A nanobody against a Pontibacter N-acetyltransferase

The target was an N-acetyltransferase from Pontibacter, possibly one domain of the full protein.

Target sequence: MEFLIRLATPQDMPWINAQYRTVQFQESELHHEIILLATNGGQPAGMGRLVKVSDEVLELGGMFVCEPYRGSGLARKLVKALLEKAGPKTIYCLPFAHLRAFYESCGFEPVADHASVPGKVLEKWTWCNQTYPDKTLLLTQQT

Starting nanobody: QVQLQESGGGLVQAGGSLRLSCAASGNIDSRDPMGWYRQAPGKEREFVAAIWYGGGTIYADSVKGRFTISRDNAKNTVYLQMNSLKPEDTAVYYCASGYFSYWGQGTQVTVSS

The two are predicted to dock like this:
Amino acid sequence: MEFLIRLATPQDMPWINAQYRTVQFQESELHHEIILLATNGGQPAGMGRLVKVSDEVLELGGMFVCEPYRGSGLARKLVKALLEKAGPKTIYCLPFAHLRAFYESCGFEPVADHASVPGKVLEKWTWCNQTYPDKTLLLTQQT
Amino acid sequence: QVQLQESGGGLVQAGGSLRLSCAASGNIDSRDPMGWYRQAPGKEREFVAAIWYGGGTIYADSVKGRFTISRDNAKNTVYLQMNSLKPEDTAVYYCASGYFSYWGQGTQVTVSS
């Protein structure tokens, strides 16, 4: 399998957002986010996004890998590509708890001091834990 | 700031229907979800339903199939259509926006047997 990872275009967005609805994630918009799409032989294979929280803070999320490509290492390639696009920022991610080992292997760590976290990120984390049935973690890295 | 005003609560017999509305005003961030939460006496507040600006929805298992959340983006208004109501649906229903930054005052829903 050889994946091409590129910026999403407006033409990609209907497919991307259809997948996000199936997993009950917020839909993405190109003008507020950096969205990377992975393809295999021209077929969509997965995506992920960086959402601006502030000039210095981003949220990494929206990680989705199509079932045929799960376990292929694509999620790791997407995270690495997103971190490269982020540049030198503080990055938060809010993954479900069963993904802890994966995101920690990508350089994320638990937030040590919740008082230093932007209010919007803390509110989203609390909201996720009261809305989704799975526990949501609050992880961070400095890039 | 965002202000939220709920309406549409009341007393209804089991099996009946109600439609709640939540009108939002002020400096609304369209990327934030809007949703409904409820609190019965002596219980913790619980999630009911949420909706994104783009129309994607999330429902609590206890209301899935009976309640429908919708929104009118031009009016910044979110609706909760509640069908097949049960006595256990009795609660104060709160509208929330901005990941819990903003809350309405609540509207009472009472379902009699």
């Amino acid at each position: 399998m050889e994946f091409l990872i590129r910026l999403a275009t407006p033409q990609d967005m209907p497919w991307i957002n259809a997948q996000y609805r199936t997993v009950q994630f917020q839909e993405s918009e190109l003008h507020h986010e950096i969205i990377l799409l992975a393809t295999n032989g021209g077929q969509p294979a997965g995506m992920g996004r960086l959402v601006k929280v502030s000039d210095e803070v981003l949220e990494l999320g929206g990680m989705f890998v199509c079932e045929p490509y799960r376990g292929s290492g694509l999620a790791r390639k997407l995270v690495k590509a997103l971190l490269e696009k982020a540049g030198p920022k503080t990055i938060y991610c809010l993954p479900f708890a069963h993904l802890r080992a994966f995101y920690e292997s990508c350089g994320f760590e638990p937030v040590a001091d919740h008082a230093s976290v932007p209010g919007k990120v803390l509110e989203k984390w609390t909201w996720c834990n009261q809305t989704y049935p799975d526990k949501t973690l609050l992880l961070t890295q400095q890039t | 700031q965002v202000q939220l005003q709920e309406s549409g609560g009341g007393l209804v017999q089991a099996g009946g229907s109600l439609r709640l509305s939540c009108a939002a005003s002020g400096n609304i961030d369209s990327r934030d979800p809007m949703g409904w939460y409820r609190q019965a006496p002596g219980k913790e507040r619980e999630f009911v339903a949420a909706i994104w600006y783009g129309g994607g929805t999330i429902y609590a298992d206890s209301v899935k199939g009976r309640f429908t959340i919708s929104r009118d983006n031009a009016k910044n208004t979110v609706y909760l259509q509640m069908n097949s109501l049960k006595p256990e649906d009795t609660a104060v229903y709160y509208c929330a926006s901005g990941y819990f930054s903003y809350w309405g005052q609540g509207t009472q829903v009472t379902v009699s047997s």

The site joined a loop running from target Gln24 to Glu33 with a helical face bearing Glu123, Trp127 and Thr131. Both chains are numbered sequentially, without an antibody scheme. All structures and binding effects here were computed, and none was measured. Every swap was in the binder, and the starting nanobody was the first running best.

Design 1. Asp29Ala and Tyr99His were made together. Asp29 in CDR1 had grazed target Lys120, while Tyr99 in CDR3 lay against target Lys120, Glu123, Lys124 and Trp127. If tested, this design was predicted to come out far behind the running best. No reliable pose emerged. Losing tyrosine's broad ring may have mattered, but the swaps could not be separated.

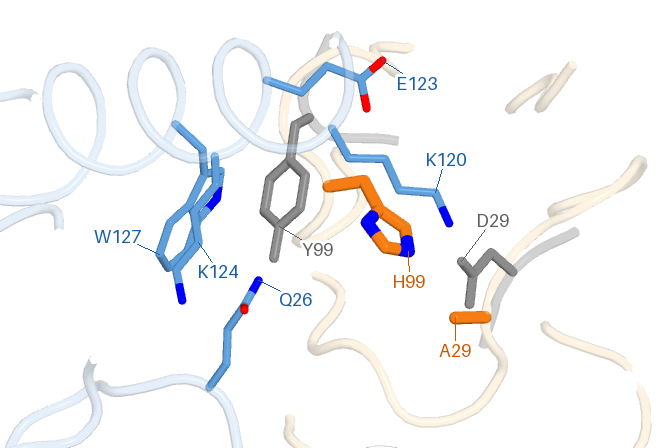
Tyr99His and Asp29Ala near target Lys120, Glu123, Lys124 and Trp127, with old side chains gray, new ones orange and target residues blue. Here and below, any dashes link polar atoms that lie close in one sampled model; the description keeps to bonds found in a majority of the models.

Design 2. Gly98Lys lengthened a CDR3 residue that had only brushed target Glu123. With this swap, predicted binding weakened. The lysine formed no salt bridge, and binder Tyr37 lost its hydrogen bond to target Trp127. The added bulk probably disturbed its neighbours without earning a partner.

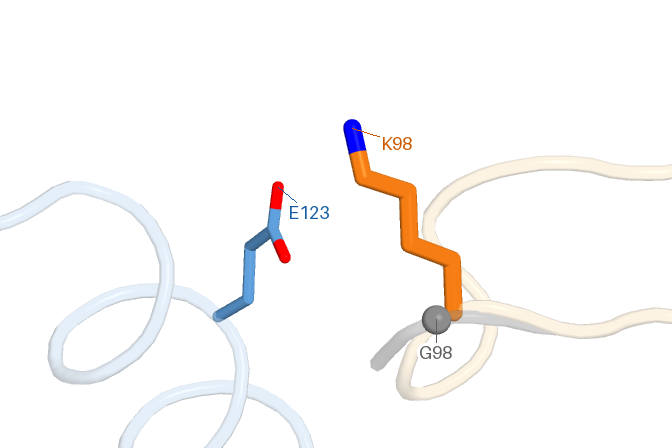
Gly98Lys beside target Glu123.

Design 3. Gly54Ala and Tyr99Trp enlarged two residues: Gly54 in CDR2, whose backbone hydrogen-bonded to target Arg21, and Tyr99 on the helical face. With both in place, the modelled binder appeared to underperform the running best. Ala54 kept the bond and reached target Glu27, and Trp99 retained tyrosine's partners, so the contacts did not explain the loss.

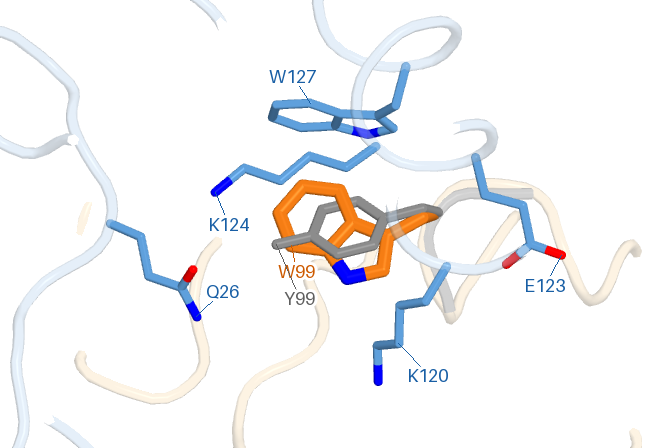
Tyr99Trp among target Gln26, Lys120, Glu123, Lys124 and Trp127.

Design 4. Pro33Leu and Gly55Asp changed a CDR1 proline resting on target Trp127 and a CDR2 glycine skimming target Arg21. The computed reading was a probable large loss in affinity. The binder found no dependable placement. Proline restricts a backbone and glycine permits unusual turns, so either swap might have reshaped its loop.

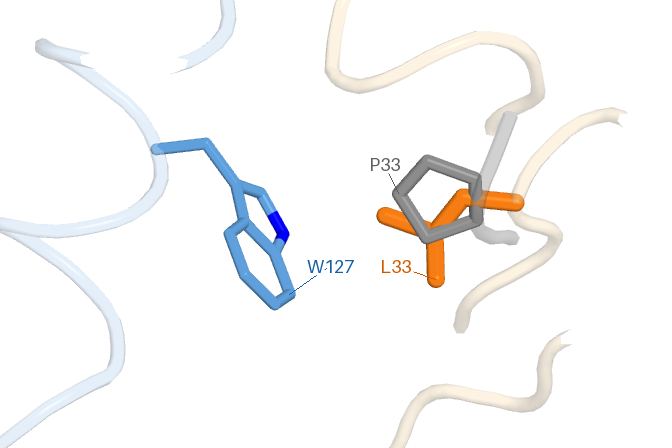
Pro33Leu beside target Trp127.

Design 5. Gly56Arg put a long, charged side chain in CDR2, where glycine had lightly touched target Arg21 and Glu27. It was expected to weaken binding greatly. The complex could not be modelled with confidence. Arginine may have been too large for the space, or repelled by target Arg21.

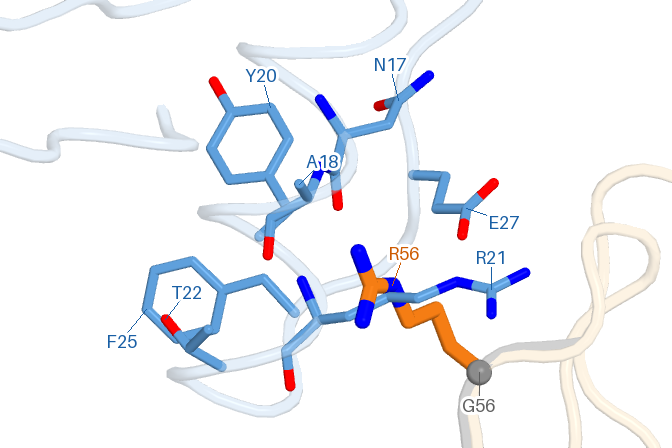
Gly56Arg laid onto the earlier design's pose, near target Arg21, Phe25 and Glu27.

Design 6. Ile58Phe replaced a CDR2 side chain that lay against target Gln24, Thr131 and Tyr132. If tested, it was predicted to come out ahead, and it became the running best. Phe58 kept those partners and added target Trp127, while binder Trp52 gained a hydrogen bond to the backbone of target Gln24. The broad ring probably filled the space between loop and helix better, outweighing the hydrogen bonds lost by binder Tyr37 and Gly54.

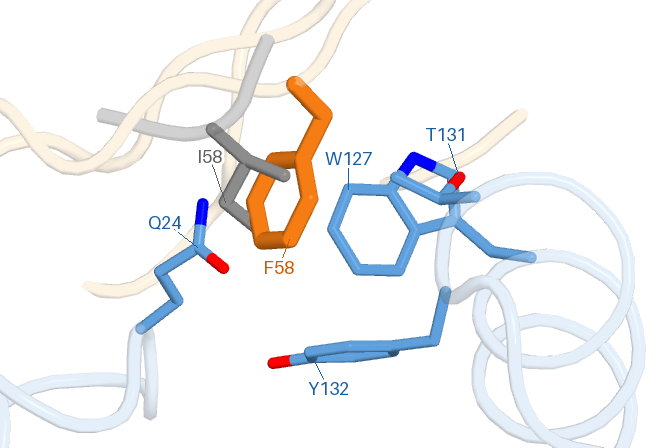
Ile58Phe among target Gln24, Trp127, Thr131 and Tyr132.

Design 7. Ser30Glu and Phe58Leu replaced a CDR1 serine hydrogen-bonded to target Glu29 and the ring spanning loop and helix. With these swaps, predicted binding weakened. Glu30 found no stable partner, and Leu58 fell short of target Trp127. Repulsion from the acidic loop and reduced packing were both plausible causes.

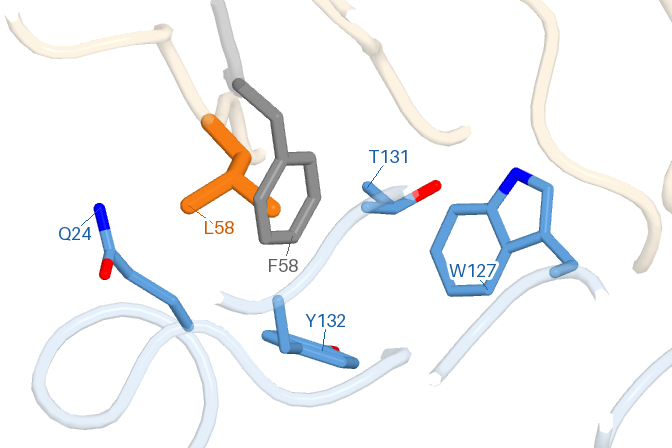
Phe58Leu among target Gln24, Trp127, Thr131 and Tyr132.

Design 8. Gly56Ala and Phe100Leu altered a glycine by then without a lasting contact and a CDR3 ring lying on target Glu123, Thr126, Trp127 and Gln130. With both in place, the modelled binder appeared to outbind the running best, and replaced it. Ala56 met target Gln24, while Leu100 kept only Thr126 and Trp127. A methyl group apparently fitted where arginine had not, though neither swap could claim the gain alone.

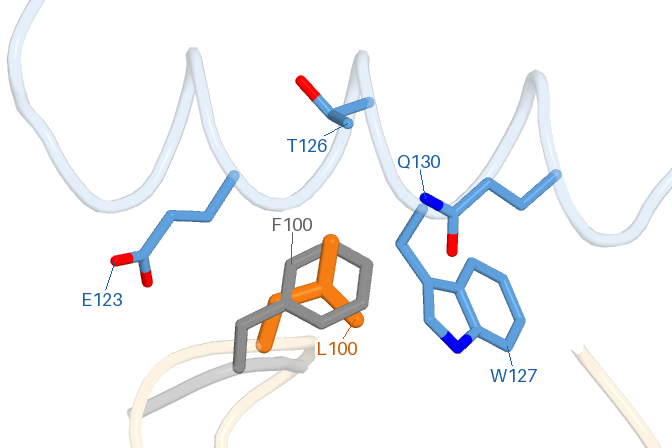
Phe100Leu beside target Glu123, Thr126, Trp127 and Gln130.

Design 9. Phe58Ile and Ser101Ala removed the ring beside target Trp127 and a CDR3 hydroxyl hydrogen-bonded to target Glu123. The computed reading was a probable loss in affinity. Ile58 touched the same residues as phenylalanine, but Ala101 made no steady contact, and binder Trp52 and Thr57 lost their hydrogen bonds to target Gln24. Both swaps may have loosened the fit.

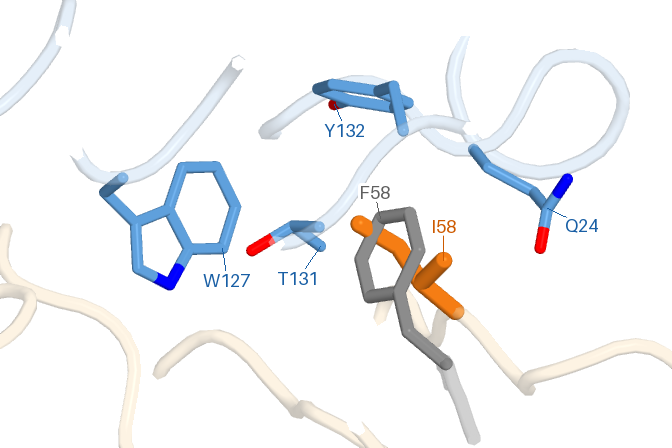
Phe58Ile among target Gln24, Trp127, Thr131 and Tyr132.

Design 10. Tyr53Arg and Ser101Arg replaced a CDR2 tyrosine with no consistent partner and the serine bonded to target Glu123. They were expected to leave binding about as it was, and the running best stood. Arg53 formed a salt bridge with target Glu29, whereas Arg101 merely rested against Glu123. A gain at one position may have cancelled a loss at the other.

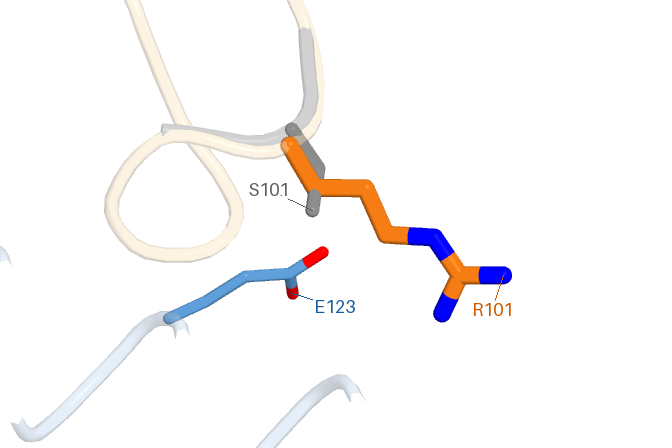
Ser101Arg beside target Glu123.

Design 11. Gly98Asn and Leu100His put polar side chains where glycine had grazed target Glu123 and leucine had covered target Thr126 and Trp127. If tested, this design was predicted to come out far behind the running best. The pose shifted, bringing Asn98 against target Gln11 and leaving His100 unpartnered. Crowding at 98 or lost hydrophobic packing at 100 could have dislodged CDR3.

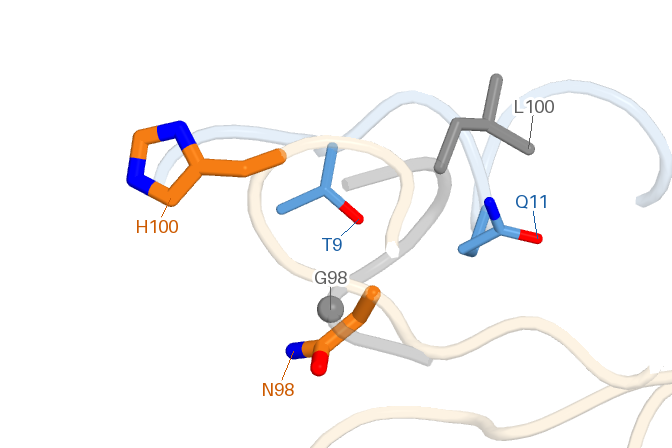
Leu100His and Gly98Asn, with the old binder laid onto the new pose, and target Thr9 and Gln11.

Design 12. Trp52Phe and Phe58Ile shrank two CDR2 aromatics. Trp52 had bonded to the backbone of target Gln24 and lain against target Phe25, Gln26 and Trp127, while Phe58 spanned loop and helix. With these swaps, predicted binding weakened. Both positions kept their packing partners, but binder residues 52 and 57 no longer bonded to Gln24. Design 6 suggested that isoleucine accounted for at least part of the loss.

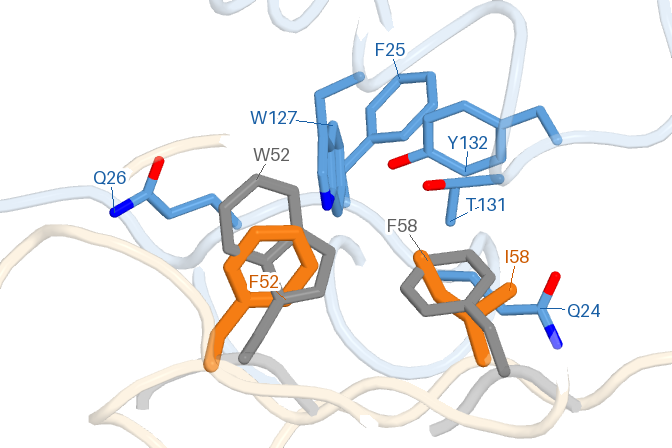
Trp52Phe and Phe58Ile among target Gln24, Phe25, Gln26, Trp127, Thr131 and Tyr132.

Design 13. Trp52Phe and Tyr53Arg changed the tryptophan bonded to target Gln24 and its unpartnered neighbour. With both in place, the modelled binder appeared to outbind the running best, and took its place. Phe52 packed against target Gln24, Phe25, Gln26 and Trp127, and Arg53 formed salt bridges with target Glu27 and Glu29. Binder Asp32 and Tyr99 gained hydrogen bonds to target Gln26, although salt bridges to target Lys120 were lost. The smaller ring may have let arginine settle against the acidic loop, but neither swap was tried alone.

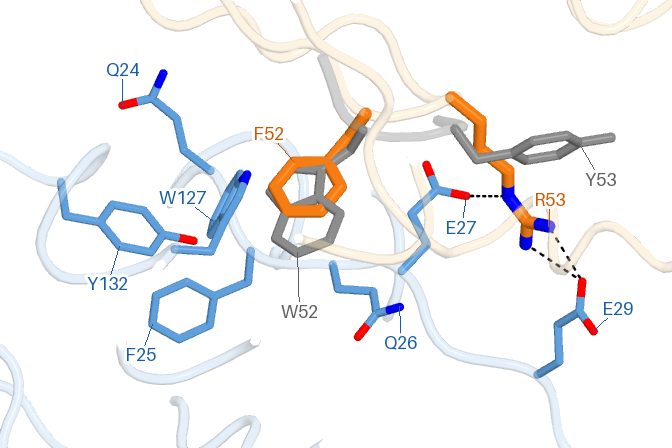
Trp52Phe and Tyr53Arg near target Gln24, Phe25, Gln26, Glu27, Glu29 and Trp127.

Design 14. Arg53Ser and Leu100Pro replaced the arginine paired with target Glu27 and Glu29 and the leucine now touching target Glu123, Thr126 and Trp127. The computed reading was a probable loss in affinity. Ser53 only brushed Glu27, Pro100 only brushed Glu123, and binder Ser101 lost its hydrogen bond. The design had probably weakened its hold on both loop and helix.

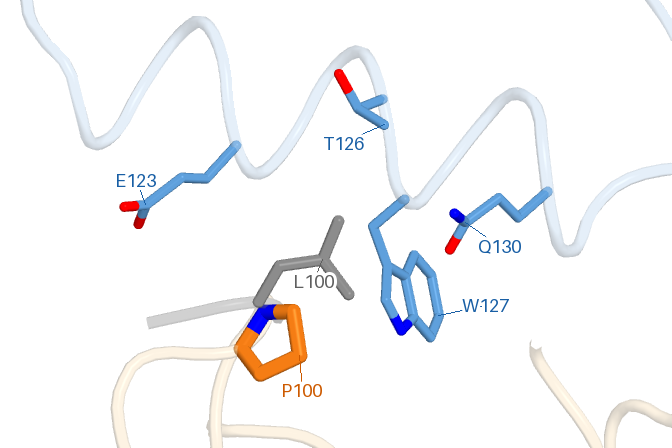
Leu100Pro beside target Glu123, Thr126, Trp127 and Gln130.

Design 15. Ser101Gly removed the side chain that hydrogen-bonded to target Glu123. It was expected to weaken binding greatly. No trustworthy pose was found. Since alanine and arginine had also given up this bond yet kept a pose, added backbone flexibility probably contributed.

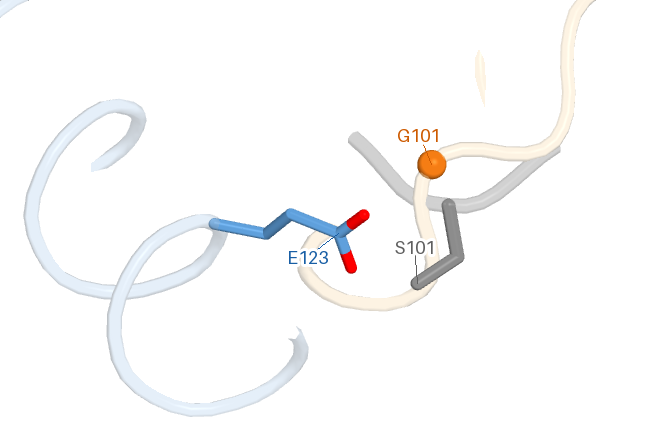
Ser101Gly laid onto the earlier design's pose, beside target Glu123.

Design 13 was the best overall, carrying Trp52Phe, Tyr53Arg, Gly56Ala, Ile58Phe and Phe100Leu. It was predicted to bind far better than the start, with a confidently modelled interface.

Final nanobody: QVQLQESGGGLVQAGGSLRLSCAASGNIDSRDPMGWYRQAPGKEREFVAAIFRGGATFYADSVKGRFTISRDNAKNTVYLQMNSLKPEDTAVYYCASGYLSYWGQGTQVTVSS

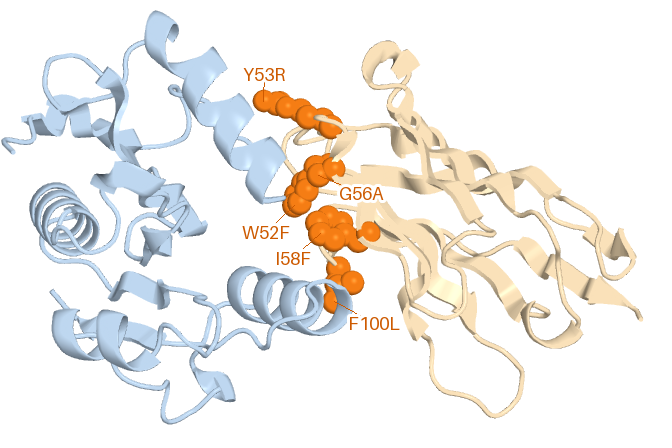
The whole final complex, with the target pale blue, the binder pale orange and side chains that differ from the start as orange spheres.

The predictions favored a binder that surrounded target Trp127 with nonpolar surface, supplied by Pro33, Phe52, Phe58, Tyr99 and Leu100. The clearest gain from a single swap was the aromatic ring at binder position 58. Along the target's acidic loop, they favored positive charge, with binder Arg53 meeting Glu27 and Glu29 and binder Arg31 meeting Glu33. They also favored a small side chain at binder 56, glycine at 98, and serine at 101 to hydrogen-bond with target Glu123.

The swaps to avoid on their own evidence were arginine at 56, lysine at 98 and glycine at 101. Aliphatic replacements for Phe58, histidine or proline at 100, glutamate at 30, and changes to Pro33 or Tyr99 were also disfavored, though partner swaps may have shared the blame.